# Nanobody variants against a death-on-curing family toxin

The starting design was a 119-residue nanobody (VHH) set against a largely helical surface of a type II toxin-antitoxin death-on-curing family toxin from Actinomycetota. All structures and binding effects described here were computed, not measured.

Target: MTEYLTLKQLITIACRVTASAEPPVRDWGLLESALARPQANIFGADAYPTVHEKVAALMHSLARNHALIDGNKRLAFMAAYMMYSLNGYELDPPSVDDGEEFVLAVARGDHEVPEIAKVLATWAAPFG

Starting design: EVQLVESGGGLVQPGGSLRLSCAASGFTSDEDPTSWVRQAPGKGLEWIGRISINGKAFYNPSLQSLVTISRDNSKNTLYLQMNSLRAEDTATYYCAREYVGLFTKTEYWGQGTTVTVSS

This is the structural model for those sequences.
């Protein structure tokens, strides 16, 4: 069964990536919307059936919806990492530069969820 | 600031059981994943398992039947329960916290506790 991040966990991540005791949230509804997206249901079926698609949906929303005043790209990557970790995967881009460039591309709107899921699937390794 | 202290090691007879503890300070155990790792004398590190921030544990398949990882958030402590111990389980046992930064991670290790399985 897939494990999902909670709002409390996402706030903790946001504080970490912005190095602040309180994250600079612009829109709480957008944070909650991003957290809900991986569990979205369409006509009685998961909109995002695989863990890779679920994490991709989370990353896409966080990178693009501007829920924070600052740190949205960092939040998107770290939330993706932590969601994979909940589900037994290590997210390991080939290099720091590849990880950064990809998240920037997502934030620009260069990739939709299916393509993001494909990339993440190549970077995610099961534990152990 | 961040510290992990393992305890509960010692001498145990073959077939016996032992519970190791990992007391955490400088962070709460539900904020970052934490692993148990061991090193037998003269051998490399062997990953035992990992507990996620939601408390779900993942195990090295070769050890899964022998070990259970659990967490008590009220004590900020992780546990490794080991059963049916054998001489080859003699090792120093470590807990390690994984702190994830932007595109990087850092591991914080305890000093270890030694388990000897012998008659």

With each chain numbered sequentially, the binder's CDR2 lay across target Q9, M82, L86 and F127, and its CDR3 reached target R74, F77 and Y81. Binder D32 formed a salt bridge with target R16, as did binder R50 and K105 with target E90. Each design was compared with its parent, the best design up to that point.

## CDR2 beside target L86 and F127

The change S52->V increased predicted affinity and was carried forward. Serine had rested on target L86 alone, whereas valine also reached S85 and F127, suggesting that a small nonpolar group suited this hydrophobic patch. Elsewhere, binder E31 gained contacts with target T12 and R16, while binder N54 lost a hydrogen bond to target Q9.

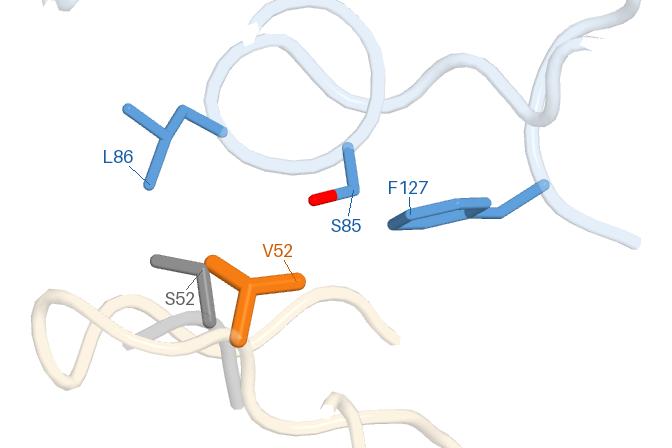
S52->V beside target S85, L86 and F127, with the old side chain gray, the new one orange and target residues blue. Each close-up shows one of several predicted models, with close polar atoms joined by dashes; the text counts only contacts that most of the models share.

F58->L scored far below the parent. Phenylalanine had covered target L86, N87, G88 and F127. The leucine design could not be placed reliably on the target, so a need for the broad ring could only be inferred.

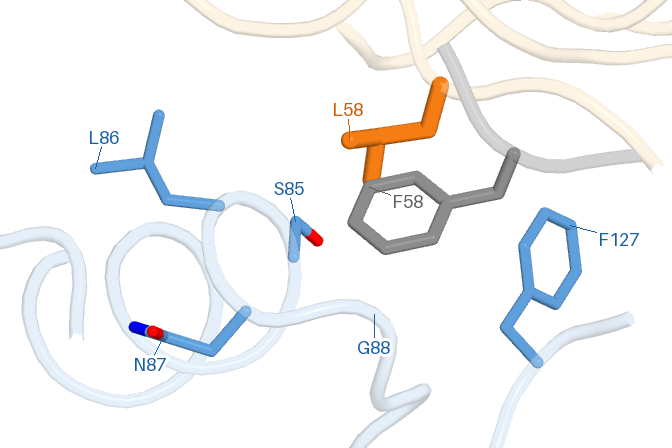
F58->L with target L86, N87, G88 and F127.

## CDR3 and CDR1 around target R16

G101->N gave a predicted gain and was kept. Glycine had only grazed target M78, but asparagine lay against target R16 and hydrogen-bonded to its backbone. The backbone of binder V100 also gained a hydrogen bond to that arginine, while that of binder E31 lost one. The new bonds plausibly anchored CDR3.

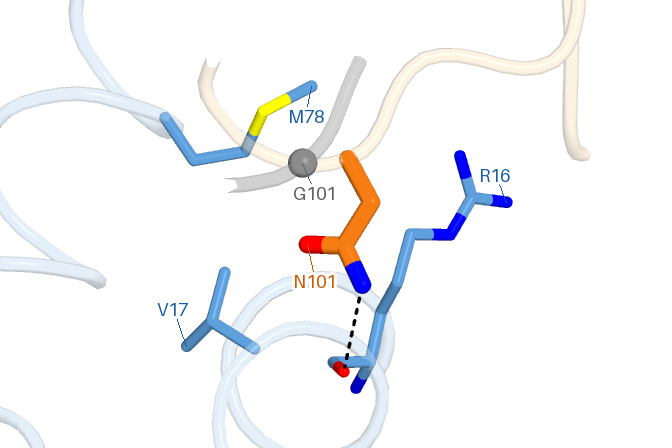
G101->N with target R16, V17 and M78.

D32->R was predicted to weaken binding greatly. The CDR1 salt bridge to target R16 gave way to two neighboring positive charges, a likely source of repulsion. Binder K56 also lost its salt bridge to target E3.

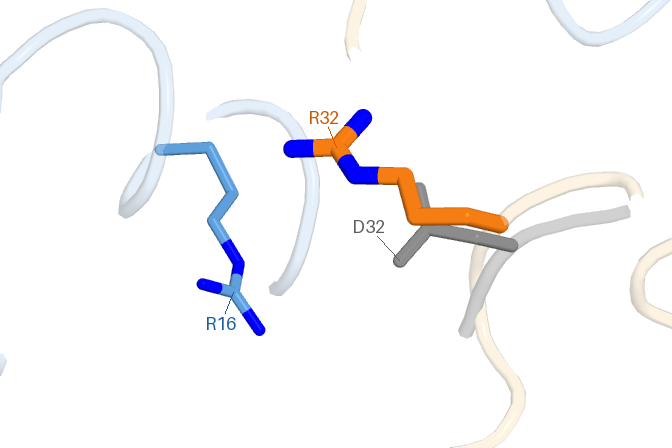
D32->R with target R16.

## CDR2 and the neighboring loops

N54->K/K56->T came out far behind in the prediction. The new lysine took over the salt bridge to target E3 from position 56 and hydrogen-bonded to the backbone of target Y4. However, asparagine's contact with target L86 disappeared, and threonine scarcely reached E3. Relocating the charge apparently did not replace the original arrangement.

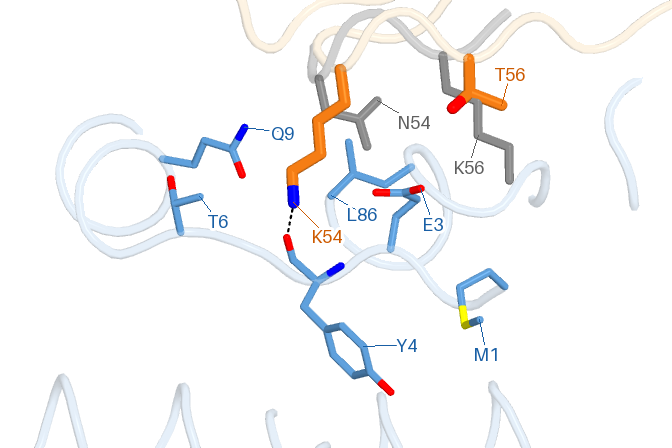
N54->K/K56->T with target E3, Y4, Q9 and L86.

A large predicted loss followed F58->M/R97->Y. Methionine retained target N87, G88 and F127 but not L86, and binder V52 slipped off target S85. Tyrosine removed a positive charge near target R16 without making a stable contact. The missing ring at 58 was a plausible cause, although the changes were not separated.

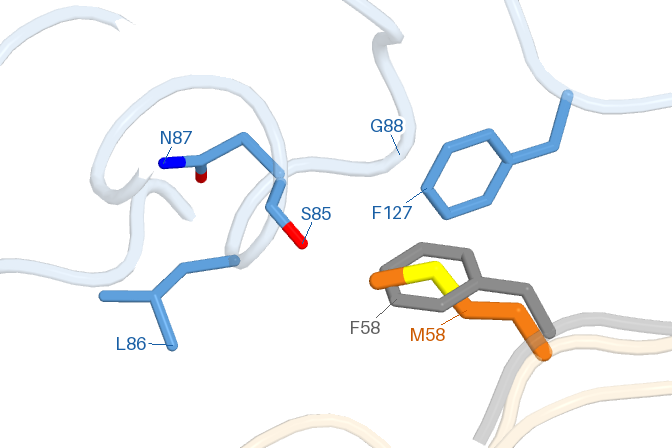
F58->M with target L86, N87, G88 and F127.

With I53->F, predicted affinity decreased sharply. Phenylalanine kept isoleucine's contacts with target Q9, M82 and L86 and added L5, while binder K56 lost its salt bridge to target E3. The ring may have crowded CDR2, but the contacts did not clearly account for so large an effect.

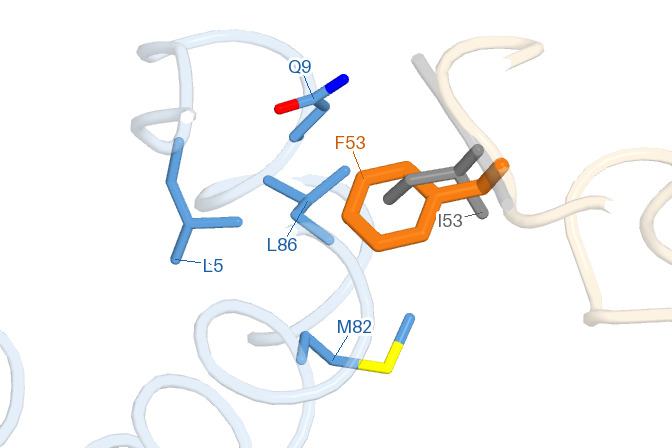
I53->F with target L5, Q9, M82 and L86.

## Target R16 and the surface around L86

D32->Y/Y99->N scored below the parent. Tyrosine at 32 lay against target R16 and hydrogen-bonded to it, but could not supply aspartate's charge. Asparagine at 99, in CDR3, gave up the old ring's contact with the same arginine. Either loss could have contributed.

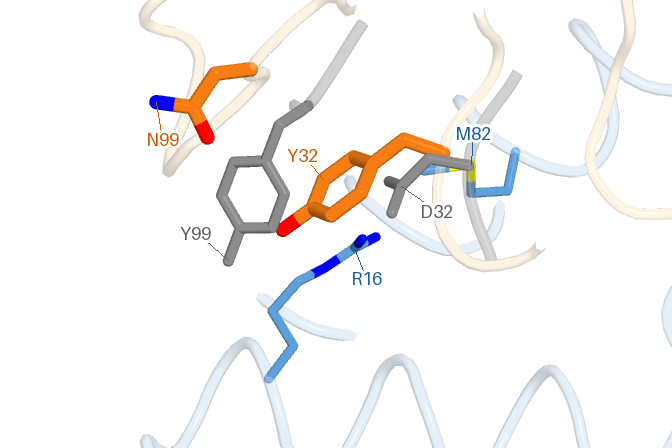
D32->Y/Y99->N with target R16 and M82.

F58->Y left predicted affinity essentially unchanged, and phenylalanine was retained. Tyrosine preserved the ring's contacts and added hydrogen bonds to the backbone of target L86 and G88. The aromatic surface seemed to matter most, perhaps because the new bonds only repaid the cost of removing water from the hydroxyl.

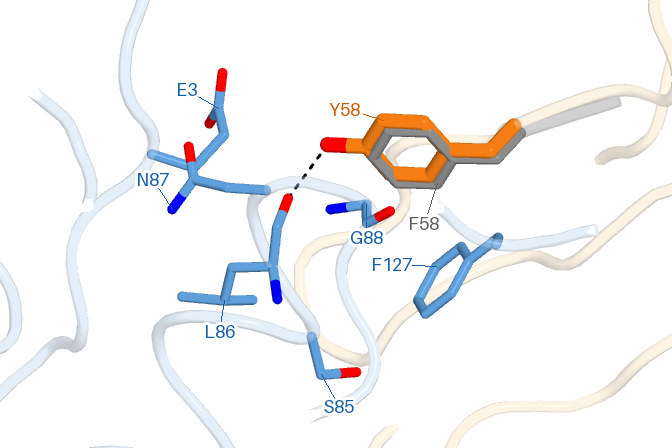
F58->Y with target L86, N87, G88 and F127.

N101->D produced a predicted loss. Aspartate kept neither the packing against target R16 nor the bond to its backbone, and binder L102 lost touch with target V17. Unlike asparagine, aspartate has no side-chain donor for a backbone carbonyl, which may have mattered in this parent.

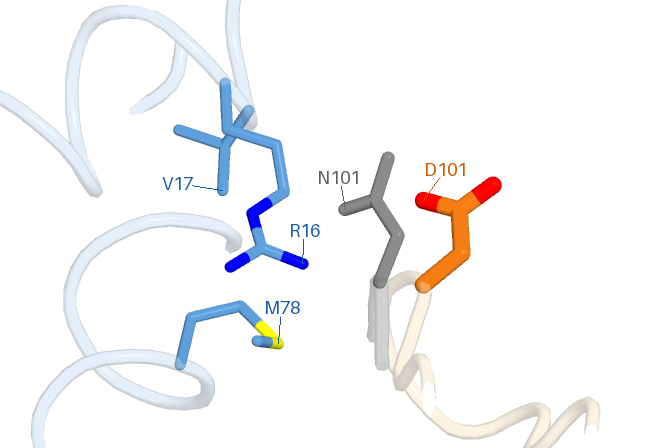
N101->D with target R16, V17 and M78.

V52->T/N54->K was predicted to weaken binding. Threonine, shaped like valine but more polar, held target L86 and let go of S85 and F127. Lysine replaced asparagine's hydrogen bond to target E3 with a salt bridge, while binder K56 lost its own. Neither change was tested alone.

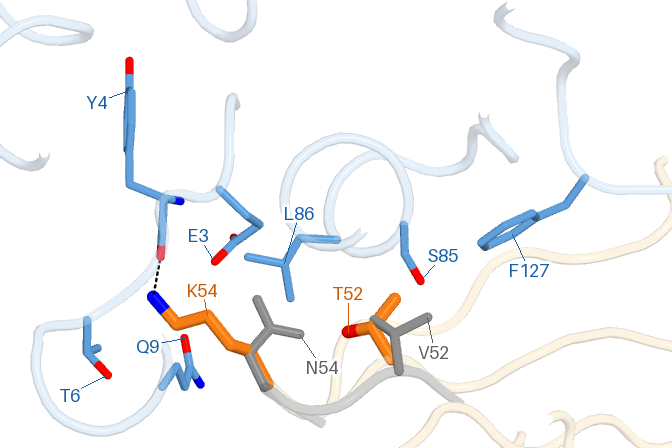
V52->T/N54->K with target E3, Y4, S85, L86 and F127.

## CDR3 and CDR2 along the target helices

I53->F/L102->I scored far below the parent. Both positions kept their partners: target Q9, M82 and L86 for 53, and target V17 and R74 for 102. The contacts therefore offered no explanation, although the result resembled that of I53->F alone.

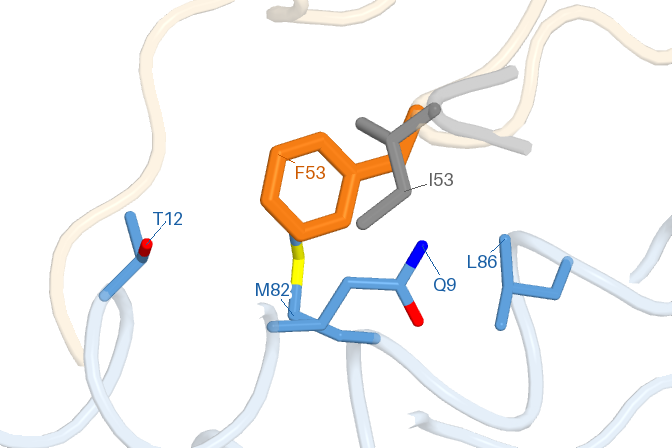
I53->F with target Q9, T12, M82 and L86.

E98->I/L102->G came out ahead in the prediction and became the parent. Glutamate had held no stable contact, and isoleucine only brushed target Y81 and E90. Glycine largely gave up leucine's packing against target V17 and R74. The added contacts lay elsewhere: binder E31 formed a salt bridge with target R16, binder P33 met target M82, and binder F103 reached target K73 while leaving P93 and V96. Removing a negative charge near target E90, or letting CDR3 resettle, might have helped, but neither change could be credited alone.

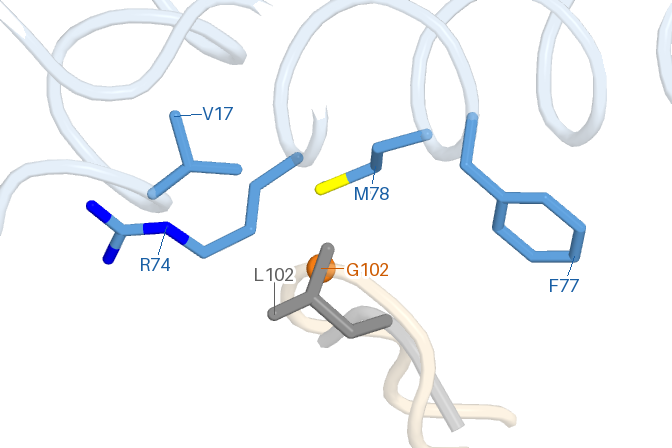
L102->G with target V17, R74, F77 and M78.

Predicted affinity decreased steeply with V52->W/F58->T. Tryptophan met target E90 and F127 but lost S85 and L86, and threonine abandoned target L86, N87 and G88. Binder framework residue W47 also left target F127 and G128. Moving the bulk from 58 to 52 appeared to shift how the binder sat.

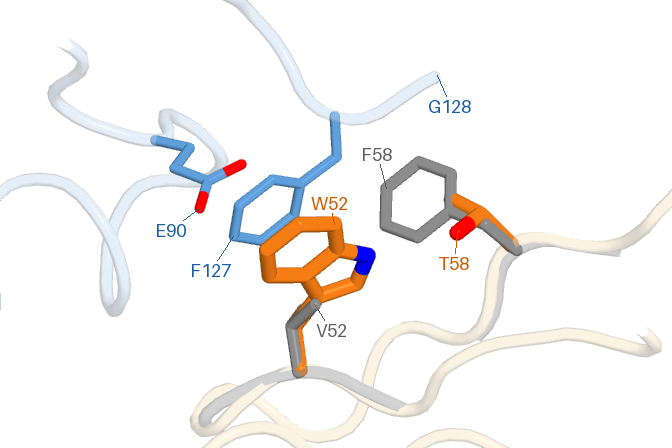
V52->W/F58->T with target E90, F127 and G128, the old binder superimposed on the new pose.

I53->R came out behind in the prediction. Isoleucine had rested against target Q9 and M82, whereas arginine only skimmed Q9 and L86. Binder E31 and P33 also lost their contacts with target R16 and M82, respectively. A long, charged side chain probably fitted this partly nonpolar site poorly.

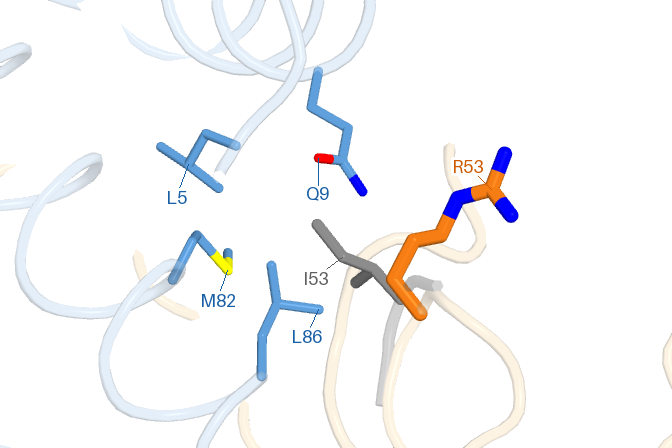
I53->R with target L5, Q9, M82 and L86.

T34->H/N101->D scored about level with the parent and was not kept. Neither residue at 34 engaged the target steadily, and aspartate lay against target R16 as asparagine had, although binder E31 lost its salt bridge. In this parent, binder N101 already lacked its hydrogen bond to the target backbone, which may explain the tolerance for aspartate. Compensation by histidine could not be excluded.

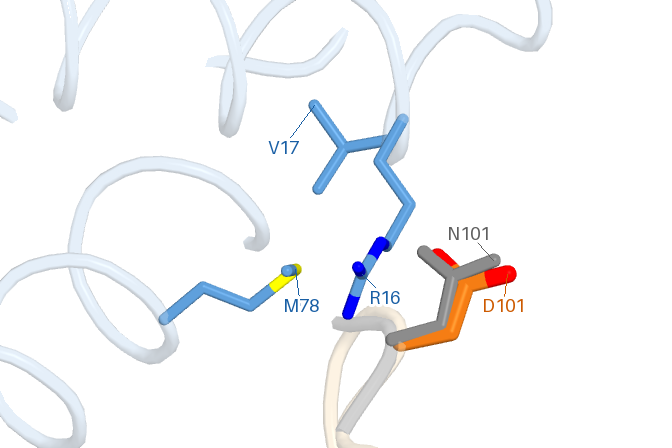
N101->D with target R16, V17 and M78.

## The whole interface

The best design carried S52->V/E98->I/G101->N/L102->G. It scored far above the starting design, and its interface was predicted with confidence.

Final design: EVQLVESGGGLVQPGGSLRLSCAASGFTSDEDPTSWVRQAPGKGLEWIGRIVINGKAFYNPSLQSLVTISRDNSKNTLYLQMNSLRAEDTATYYCARIYVNGFTKTEYWGQGTTVTVSS

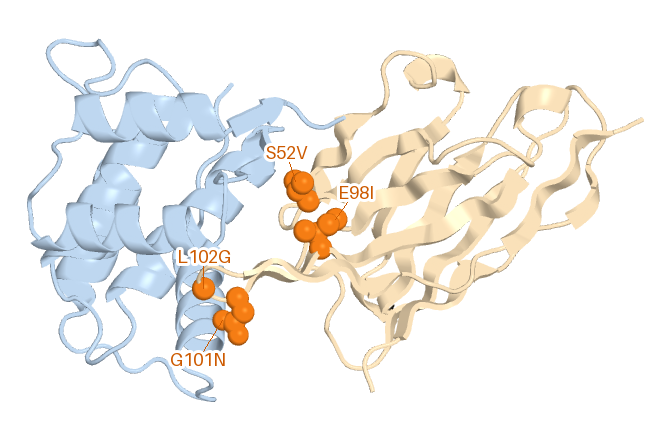
The final complex, with the target pale blue, the binder pale orange and side chains that differ from the start as orange spheres.

The predictions favored a closely fitted CDR2 over target M82, L86 and F127: a small nonpolar valine at binder position 52, isoleucine at 53, and phenylalanine or tyrosine at 58, with binder N54 and K56 facing target E3. Around target R16, they favored an acidic binder residue at 32, supported by binder Y99 and N101. Isoleucine at 98 and glycine at 102 were favored as a pair. Binder F103 against the target helices, and binder R50 and K105 opposite target E90, also formed part of the interface but were never varied. The predictions disfavored a positive charge at 32, a ring or a long charged side chain at 53, and every design with lysine at 54 or without an aromatic ring at 58.